# Antibody replacements against a Pedobacter NlpE C-terminal OB domain-containing protein

Target, the NlpE C-terminal OB domain-containing protein from Pedobacter: MNTYKKLFIAFFATIFLLYSCSDEKKVDEKSKPTIIKGLYSFGPEIKSFTDCIENKEYWVADSAKTLELAYNNLGFEKPYTPVYIEAECHFVKSDTSINADYDSTMVVTKLIKISKEIPEGPCSQ

Starting antibody Fv, with heavy (HC) and light (LC) chains each numbered sequentially: VH: QVQLRESGPGLVKPSQTLSLTCTVSGDSISNEYYLWNWIRQRPGRGLEWIGYILFSGRAFYNPSLRSRIAISLETAKNQLSLRLSSVSAADTAIYYCARENLEGGDDFGGKEFAFWGQGTLVTVSS VL: DIQMTQSPSSLSASVGDRVTITCRASHNVDEYVNWYQQKPGKAPKLLIYAADTLQSGVPSRFSGSGSRTDFTLTISSLQPEDFAAYYCQQTFEPPPTFGQGTRLEIK

Co-folded model of the target and the binder:
Amino acid sequence: MNTYKKLFIAFFATIFLLYSCSDEKKVDEKSKPTIIKGLYSFGPEIKSFTDCIENKEYWVADSAKTLELAYNNLGFEKPYTPVYIEAECHFVKSDTSINADYDSTMVVTKLIKISKEIPEGPCSQ
Amino acid sequence: QVQLRESGPGLVKPSQTLSLTCTVSGDSISNEYYLWNWIRQRPGRGLEWIGYILFSGRAFYNPSLRSRIAISLETAKNQLSLRLSSVSAADTAIYYCARENLEGGDDFGGKEFAFWGQGTLVTVSS
Amino acid sequence: DIQMTQSPSSLSASVGDRVTITCRASHNVDEYVNWYQQKPGKAPKLLIYAADTLQSGVPSRFSGSGSRTDFTLTISSLQPEDFAAYYCQQTFEPPPTFGQGTRLEIK
Repeated sequence: MNTYKKLFIAFFATIFLLYSCSDEKKVDEKSKPTIIKGLYSFGPEIKSFTDCIENKEYWVADSAKTLELAYNNLGFEKPYTPVYIEAECHFVKSDTSINADYDSTMVVTKLIKISKEIPEGPCSQ
Repeated sequence: QVQLRESGPGLVKPSQTLSLTCTVSGDSISNEYYLWNWIRQRPGRGLEWIGYILFSGRAFYNPSLRSRIAISLETAKNQLSLRLSSVSAADTAIYYCARENLEGGDDFGGKEFAFWGQGTLVTVSS
Repeated sequence: DIQMTQSPSSLSASVGDRVTITCRASHNVDEYVNWYQQKPGKAPKLLIYAADTLQSGVPSRFSGSGSRTDFTLTISSLQPEDFAAYYCQQTFEPPPTFGQGTRLEIK
């Protein structure tokens, strides 16, 4: 029983690998979804996220406008006041004129937390 | 159950201001989960996004029309409005309002532009 | 602005045919493409969002696929009520933009 199942599993794994090779020419440039924490800044011209650990900035693509709504609901009088966020996202290469100043674009898929108060850690100071 | 209805003049003269109202029933226009959009469809040109307005009253416009557009909320009447100034024959179109759903994840709420008004034809002619 | 280009501009097909309409974005729009159906005299109706997710109440013969720049709407078995115009739309980068439309005629 075990030998037959082990051989059967190995056979399917080999076939699966062969079928997977056909996808390499059309590599999906979209990175794996992650949860990231940092500072979000929003205004008329710029939508940016800062990873405070790596000190790296990203353009923000917020297609569902979740961050925009949440940021606006915080009620700042001036744009660009940084706020703390935790979000689910993935990254794509920045390739448009609007995001050209950023190497990568953070594509936000879910907002987990937004706060005026920046927790103690890499983003505070 | 959400219904949107556009209203306004069907005929506007060149150089005047086009003014439209979208009346919302079955939901509050002040809902923080929705954006209220204007979209138009010009003959032979397909669909063109005009702009949207947030619950806060902050509006965002298509750059191609930005200098001529004003979108506002009239929360007491559960309405949003569109003003398009200095119109020409090129502004002849069917104008739609549409609700954009931001975080309503259920299938009954829809996504993106799932709820549209019936549209109202505006003709710009002498 | 991101341009959305649909192909074909029009096509004729018979009931029961498999129909494919394509949409190409001028830049990477990730998976943020919607598909709409518009019947004469009616507002557009959302069919597909996020490239491949079927809107509630839309028949399962409609499907979407694609990512980045190339997207496809497929009707697996064309029905008489599917005579309409079809539009793609990107929502990745403001302003959201629509394809020029595809007119589907039933023979």

All structures and binding outcomes here are computed predictions, not measurements.

## Candidate 1

How does HC Leu102Phe/LC Glu93Arg compare with the starting baseline?

Result: Predicted binding is far weaker, so the baseline stays. HC Leu102 rests against target Lys65 and Leu69, while LC Glu93 hydrogen-bonds to target Thr96 and packs against Thr96 and Ile98. The candidate cannot be placed reliably. Either the bulkier ring or the reversed charge could be responsible.

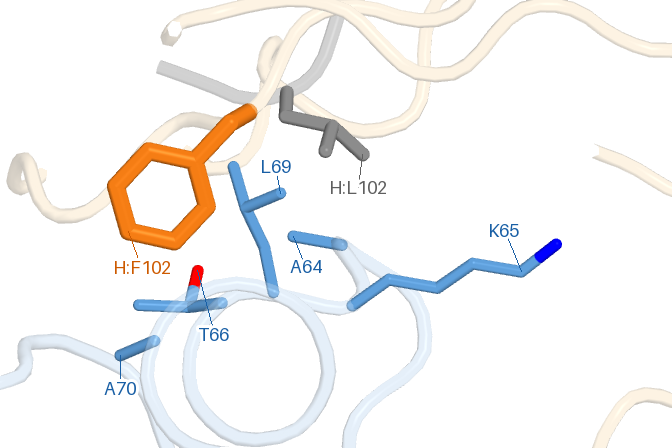
HC Leu102Phe near target Lys65 and Leu69, with the old side chain gray, the new one orange and target residues blue. Each close-up shows one of several predicted models, with close polar atoms joined by dashes; a bond that most other predictions lack is treated as absent in the text.

## Candidate 2

What does HC Glu32Asn/HC Tyr33Leu/LC Glu93Asn do?

Result: It underperforms in silico and is dropped. In the baseline, both HC residues only graze the target helix around Leu69, whereas LC Glu93 bonds to target Thr96. The shorter, neutral asparagine may not maintain that bond, but no dependable pose emerges and no replacement is isolated.

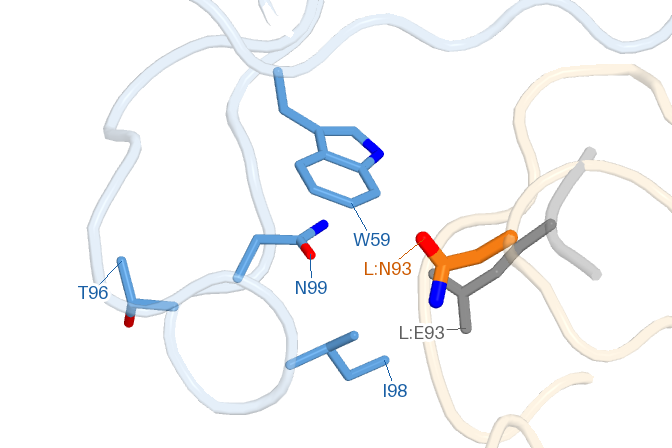
LC Glu93Asn beside target Thr96 and Ile98.

## Candidate 3

How does LC Asp30Gln fare?

Result: Predicted binding is much weaker, and aspartate stays. LC Asp30 lies against and hydrogen-bonds to His90 on a target strand. With glutamine, the complex becomes uncertain. Since glutamine can also form hydrogen bonds, the site probably favors aspartate's short reach, its negative charge, or both.

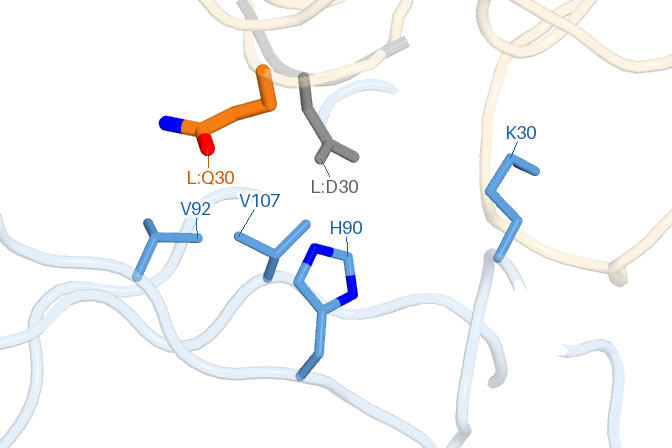
LC Asp30Gln with target Lys30, His90 and Val92.

## Candidate 4

What follows from LC Tyr32Leu?

Result: The candidate outperforms the baseline in silico and replaces it. Tyrosine contacts target Ser63 and Val107; leucine keeps only Ser63, while LC Phe92 gains packing against target Val92. The smaller side chain may let its neighbor settle differently, though this exchange does not clearly explain the gain.

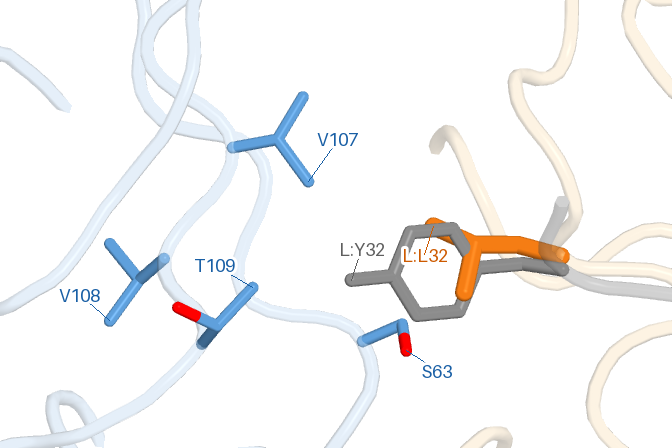
LC Tyr32Leu near target Ser63 and Val107.

## Candidate 5

What is the effect of HC Glu32Phe/Phe60Ile/Leu102Gln?

Result: It underperforms by a wide margin in silico and is discarded. In the baseline, HC Glu32 skims target Leu69 and Asn73, HC Phe60 meets target Phe42 and Glu68, and HC Leu102 meets target Lys65 and Leu69. Polar glutamine may suit that last, largely hydrocarbon patch poorly, but without a trustworthy pose the cause remains open.

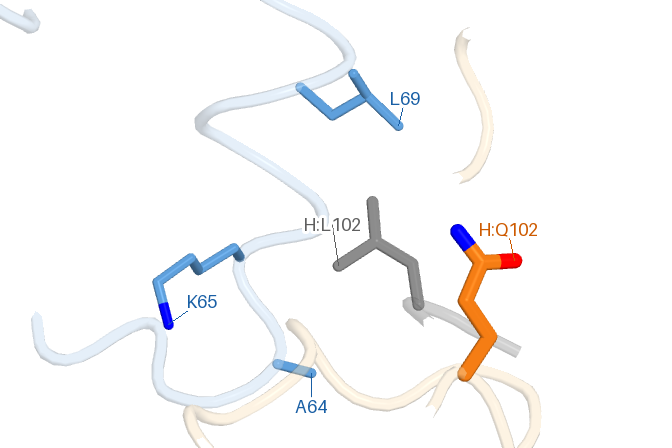
HC Leu102Gln, laid onto the earlier design's pose, near target Ala64, Lys65 and Leu69.

## Candidate 6

How does HC Asp107Gly/Lys111Ser compare?

Result: Predicted binding is stronger, making this the baseline. Neither original residue holds a steady target contact. Now HC Ser111 hydrogen-bonds to the backbone of target Ser63, and HC Gly107 brushes target Thr109. Backbone hydrogen bonds also join HC Gly105 to target Thr109 and HC Gly109 to target Ala64, although HC Leu102 loses target Leu69 and LC Leu32 loses target Ser63. Together, the smaller, uncharged residues may let the CDR-H3 loop lie closer to the target.

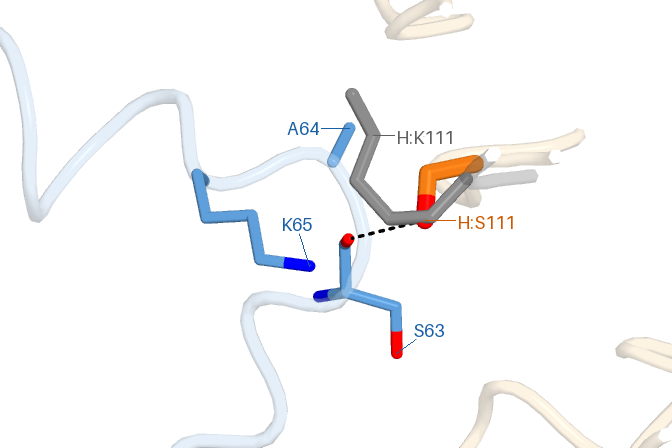
HC Lys111Ser beside target Ser63, Ala64 and Lys65.

## Candidate 7

What happens with HC Phe55Ile?

Result: Predicted binding weakens, so the baseline stands. Phenylalanine lightly touches target Asn73, while isoleucine finds no lasting partner. HC Tyr52 gains packing against target Glu68, but HC Leu54 loses target Leu69, and the backbone bonds from HC Gly105 and Gly109 disappear. A flat ring may fit beside this helix better than a branched chain.

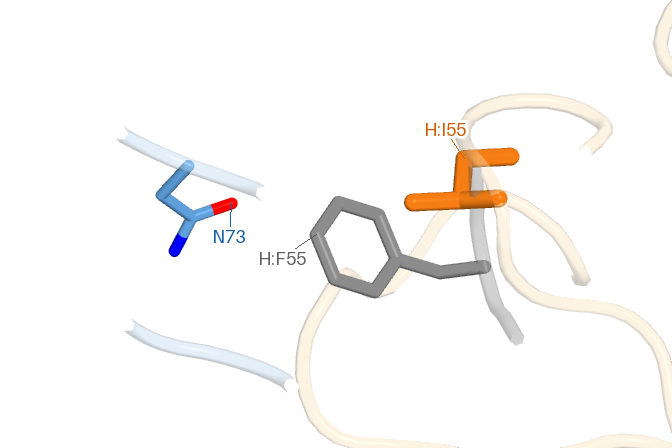
HC Phe55Ile next to target Asn73.

## Candidate 8

Where does HC Leu35Ile/Phe55Tyr/Phe60Thr stand?

Result: It outperforms in silico and becomes the baseline. Where phenylalanine only grazes the helix, HC Tyr55 packs against target Leu69 and Asn73 and hydrogen-bonds to the latter. HC Ile35 preserves the contact with target Lys65. HC Thr60 gives up packing against target Phe42 and Glu68, merely brushing Glu68, against which HC Tyr52 now packs.

HC Leu102 loses target Lys65, and the backbone bonds from HC Gly105 and Gly109 vanish here too, so they appear dispensable. A ring with a hydroxyl plausibly suits the helix's mixed nonpolar and polar face, but the gain belongs to the replacements as a group.

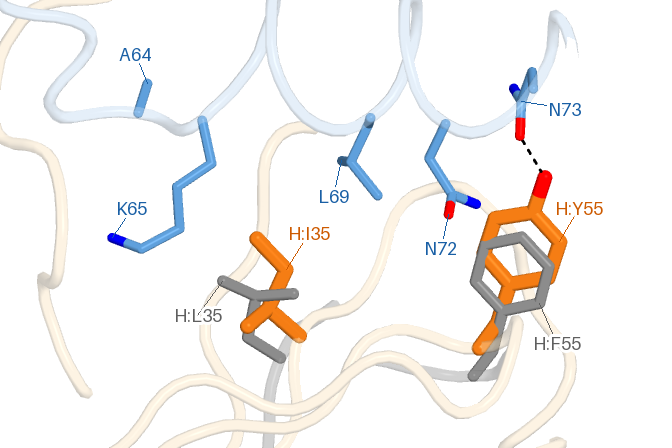
HC Phe55Tyr and HC Leu35Ile with target Lys65, Leu69 and Asn73.

## Candidate 9

What comes of HC Leu102Val/HC Gly109Trp/LC Leu32Tyr?

Result: Predicted binding is about the same, and the baseline stays. HC Val102 keeps target Leu69 but loses Ala64, and HC position 109 remains without a steady contact. LC Tyr32 adds target Val107, LC Phe92 moves from target Val92 to Val107, and HC Arg58 gains a hydrogen bond to target Asn72. These gains and losses may cancel.

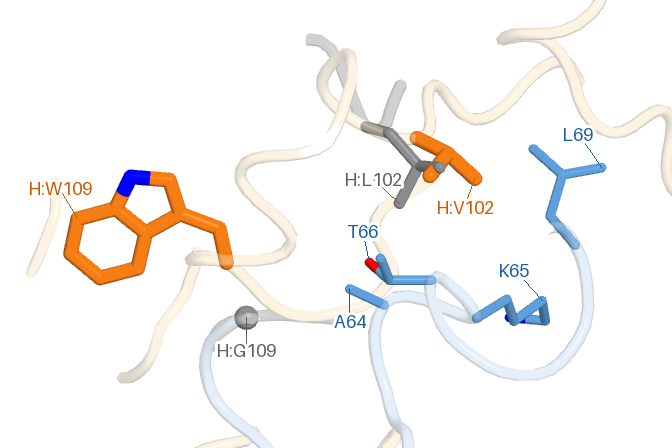
HC Leu102Val and HC Gly109Trp with target Ala64, Lys65 and Leu69.

## Candidate 10

How does HC Gly104Asp/LC Leu32Tyr perform?

Result: It roughly ties in silico and is not kept. Neither residue at HC position 104 steadily engages the target, which may explain why the charge is tolerated. LC Tyr32 and Phe92 again reach target Val107 at the expense of Val92. HC Arg58 bonds to the backbone of target Phe76, while LC Asp30 loses its packing against target His90.

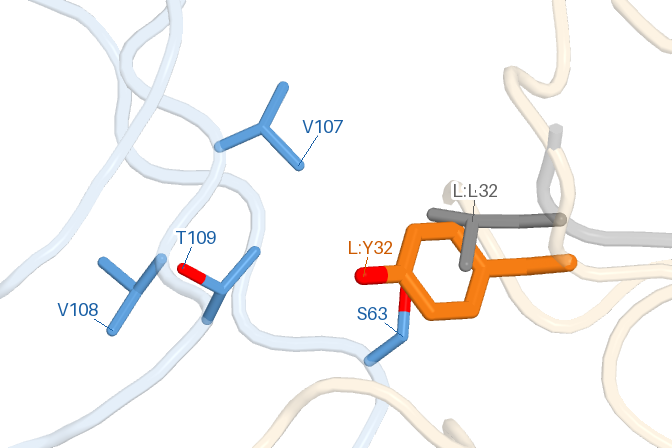
LC Leu32Tyr near target Ser63 and Val107.

## Candidate 11

What does HC Leu54Glu/HC Ser111Ala/LC Pro94Val do?

Result: Predicted binding is far weaker, and nothing carries forward. The pose shifts. HC Leu54 packs against target Leu69 and Asn72, whereas glutamate only skims Lys65. HC Ala111 lacks serine's hydrogen bond to target Lys65, and LC Val94 loses proline's faint touch on target Ile98. HC Tyr55 also loses its helix packing, and HC Ser56 its bond to target Asn72. A charge in place of nonpolar packing may unseat CDR-H2, though it is not tested alone.

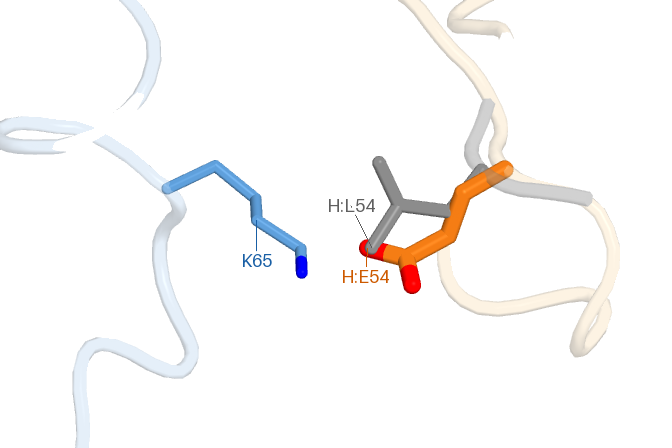
HC Leu54Glu near target Lys65, with the old binder laid onto the new pose.

## Candidate 12

What does LC Leu32Tyr do by itself?

Result: Predicted binding is essentially unchanged, so leucine stays. Tyrosine keeps target Ser63 and adds Val107, while LC Phe92 trades target Val92 for Val107. Leucine's advantage in candidate 4 therefore seems to depend on the surrounding sequence.

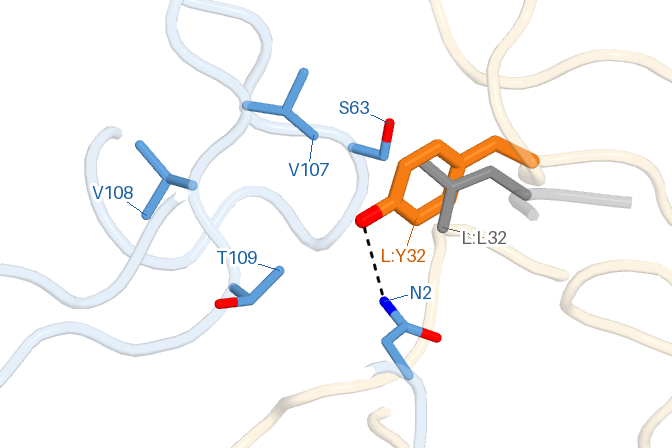
LC Leu32Tyr with target Ser63, Val107 and Thr109.

## Candidate 13

How does HC Gly109Trp fare alone?

Result: It runs level with the baseline in silico and is not adopted. Unlike glycine, tryptophan packs against target His90, Val107 and Thr109, and its backbone bonds to that of target Ala64. HC Ser111 gains a backbone bond to target Ser63, while HC Tyr55 loses packing against target Asn73. Added contacts need not strengthen predicted binding.

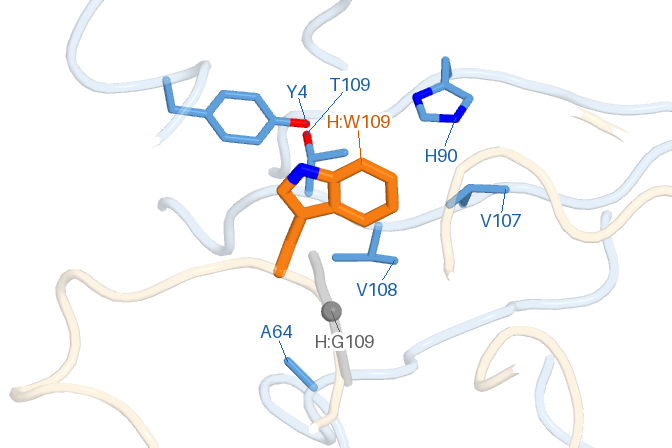
HC Gly109Trp near target Ala64, His90, Val107 and Thr109, with the old binder laid onto the new pose.

## Candidate 14

What is the effect of LC Glu31Gln?

Result: Predicted binding holds steady, and the baseline remains. The salt bridge to target Lys30 gives way to packing against that lysine, and the pose shifts. The charge appears dispensable when a polar side chain of similar size takes its place.

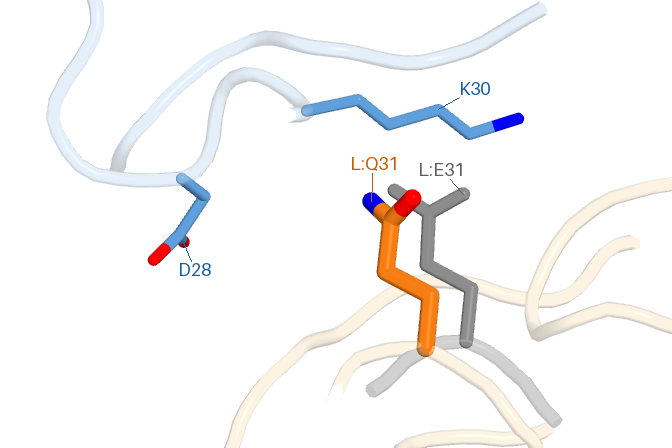
LC Glu31Gln beside target Asp28 and Lys30.

## Candidate 15

How does HC Ser56Pro/Gly107His/Ser111Thr compare?

Result: It performs about equally in silico and is set aside. Hydrogen bonds from these positions to target Asn72, Thr109 and Lys65, respectively, fade to light touches. HC Tyr55 loses target Leu69 and Asn73 but bonds through its backbone to target Asn72, and HC Glu32 packs against target Asn73. The contacts do not fully explain why these losses are tolerated.

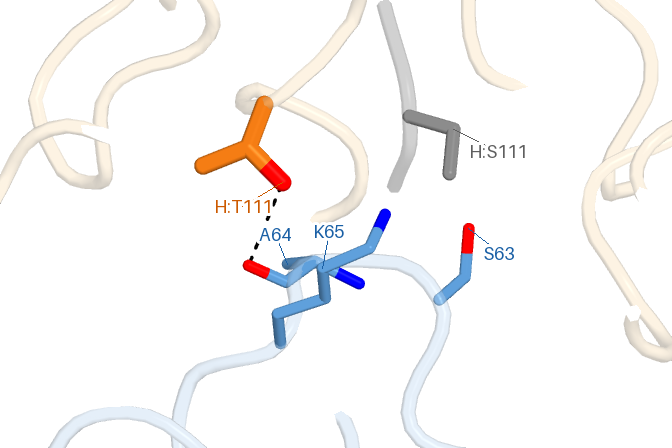
HC Ser111Thr near target Ser63, Ala64 and Lys65, with the old binder laid onto the new pose.

## Candidate 16

What happens with HC Glu100Asn/LC Glu31Leu?

Result: It underperforms heavily in silico and is rejected. The replacements remove the salt bridges to target Lys65 and Lys30, respectively, and no reliable pose remains. Candidate 14 tolerates losing the Lys30 bridge, so suspicion falls on losing HC Glu100, although leucine at the polar LC site may also hurt.

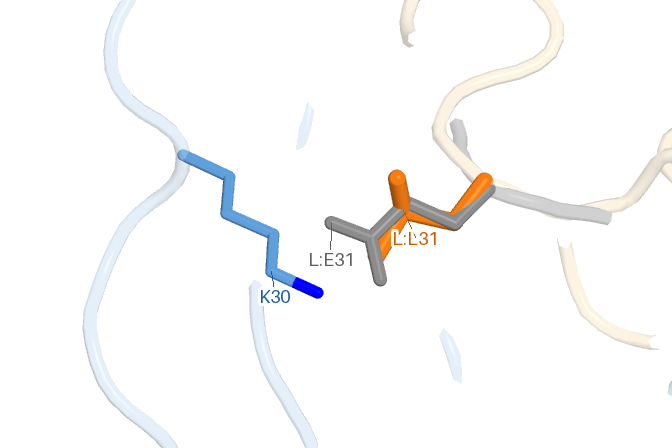
LC Glu31Leu, laid onto the earlier design's pose, beside target Lys30.

## Candidate 17

What follows from HC Gly107Asn/Phe108Asp?

Result: Predicted binding is comparable, leaving the baseline in place. HC Asn107 loses glycine's backbone bond to target Thr109 and just grazes Ala64. HC Asp108 retains only a slight touch on target Thr109, where phenylalanine packs against both His90 and Thr109. A new backbone bond from HC Ser111 to target Ser63 may partly compensate.

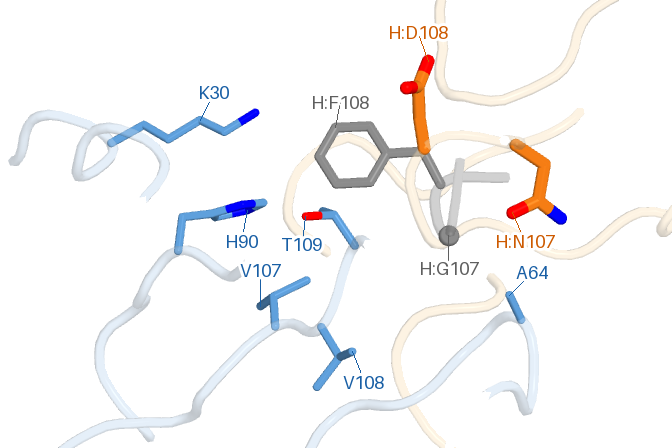
HC Gly107Asn/Phe108Asp with target Ala64, His90 and Thr109.

## The final design and what the predictions favor

Candidate 8 is the best overall, with far stronger predicted binding than the start and a confidently modelled interface. It carries HC Leu35Ile/Phe55Tyr/Phe60Thr/Asp107Gly/Lys111Ser and LC Tyr32Leu.

Final sequence: VH: QVQLRESGPGLVKPSQTLSLTCTVSGDSISNEYYIWNWIRQRPGRGLEWIGYILYSGRATYNPSLRSRIAISLETAKNQLSLRLSSVSAADTAIYYCARENLEGGDGFGGSEFAFWGQGTLVTVSS VL: DIQMTQSPSSLSASVGDRVTITCRASHNVDELVNWYQQKPGKAPKLLIYAADTLQSGVPSRFSGSGSRTDFTLTISSLQPEDFAAYYCQQTFEPPPTFGQGTRLEIK

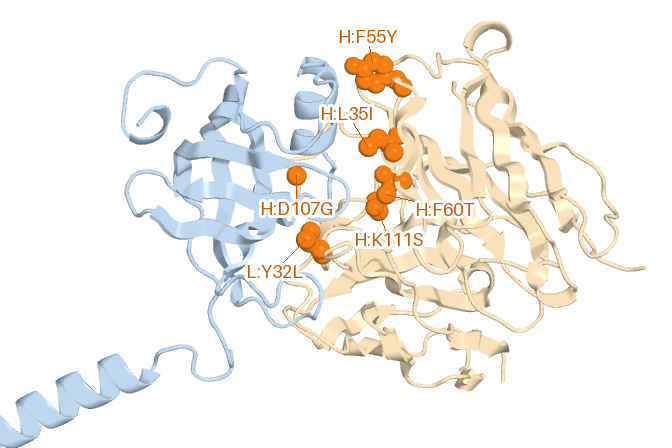
The final complex, with the target pale blue, the binder pale orange and side chains that differ from the start as orange spheres.

Along the target helix at Glu68, Leu69, Asn72 and Asn73, the predictions favor nonpolar packing combined with hydroxyl groups, supplied by HC Tyr52, Leu54, Tyr55 and Ser56. Around target Lys65, they favor acidic HC Glu100, small polar HC Ser111 and aliphatic HC Ile35, with leucine or valine nearby at HC position 102.

On the light chain, they favor LC Asp30 against target His90, LC Glu93 against target Thr96 and Ile98, and the LC Phe92 ring against target Ala61, Val92 and Thr105. LC position 32 accepts leucine or tyrosine in the final setting, LC position 31 accepts glutamine, and HC positions 104 and 107 to 109 tolerate changes without benefit.

The clearest replacements to avoid are LC Asp30Gln and HC Phe55Ile, each of which weakens predicted binding alone. On evidence from combined replacements only, the predictions also disfavor an acid at HC position 54, phenylalanine or glutamine at HC position 102, and removing HC Glu100 or LC Glu93.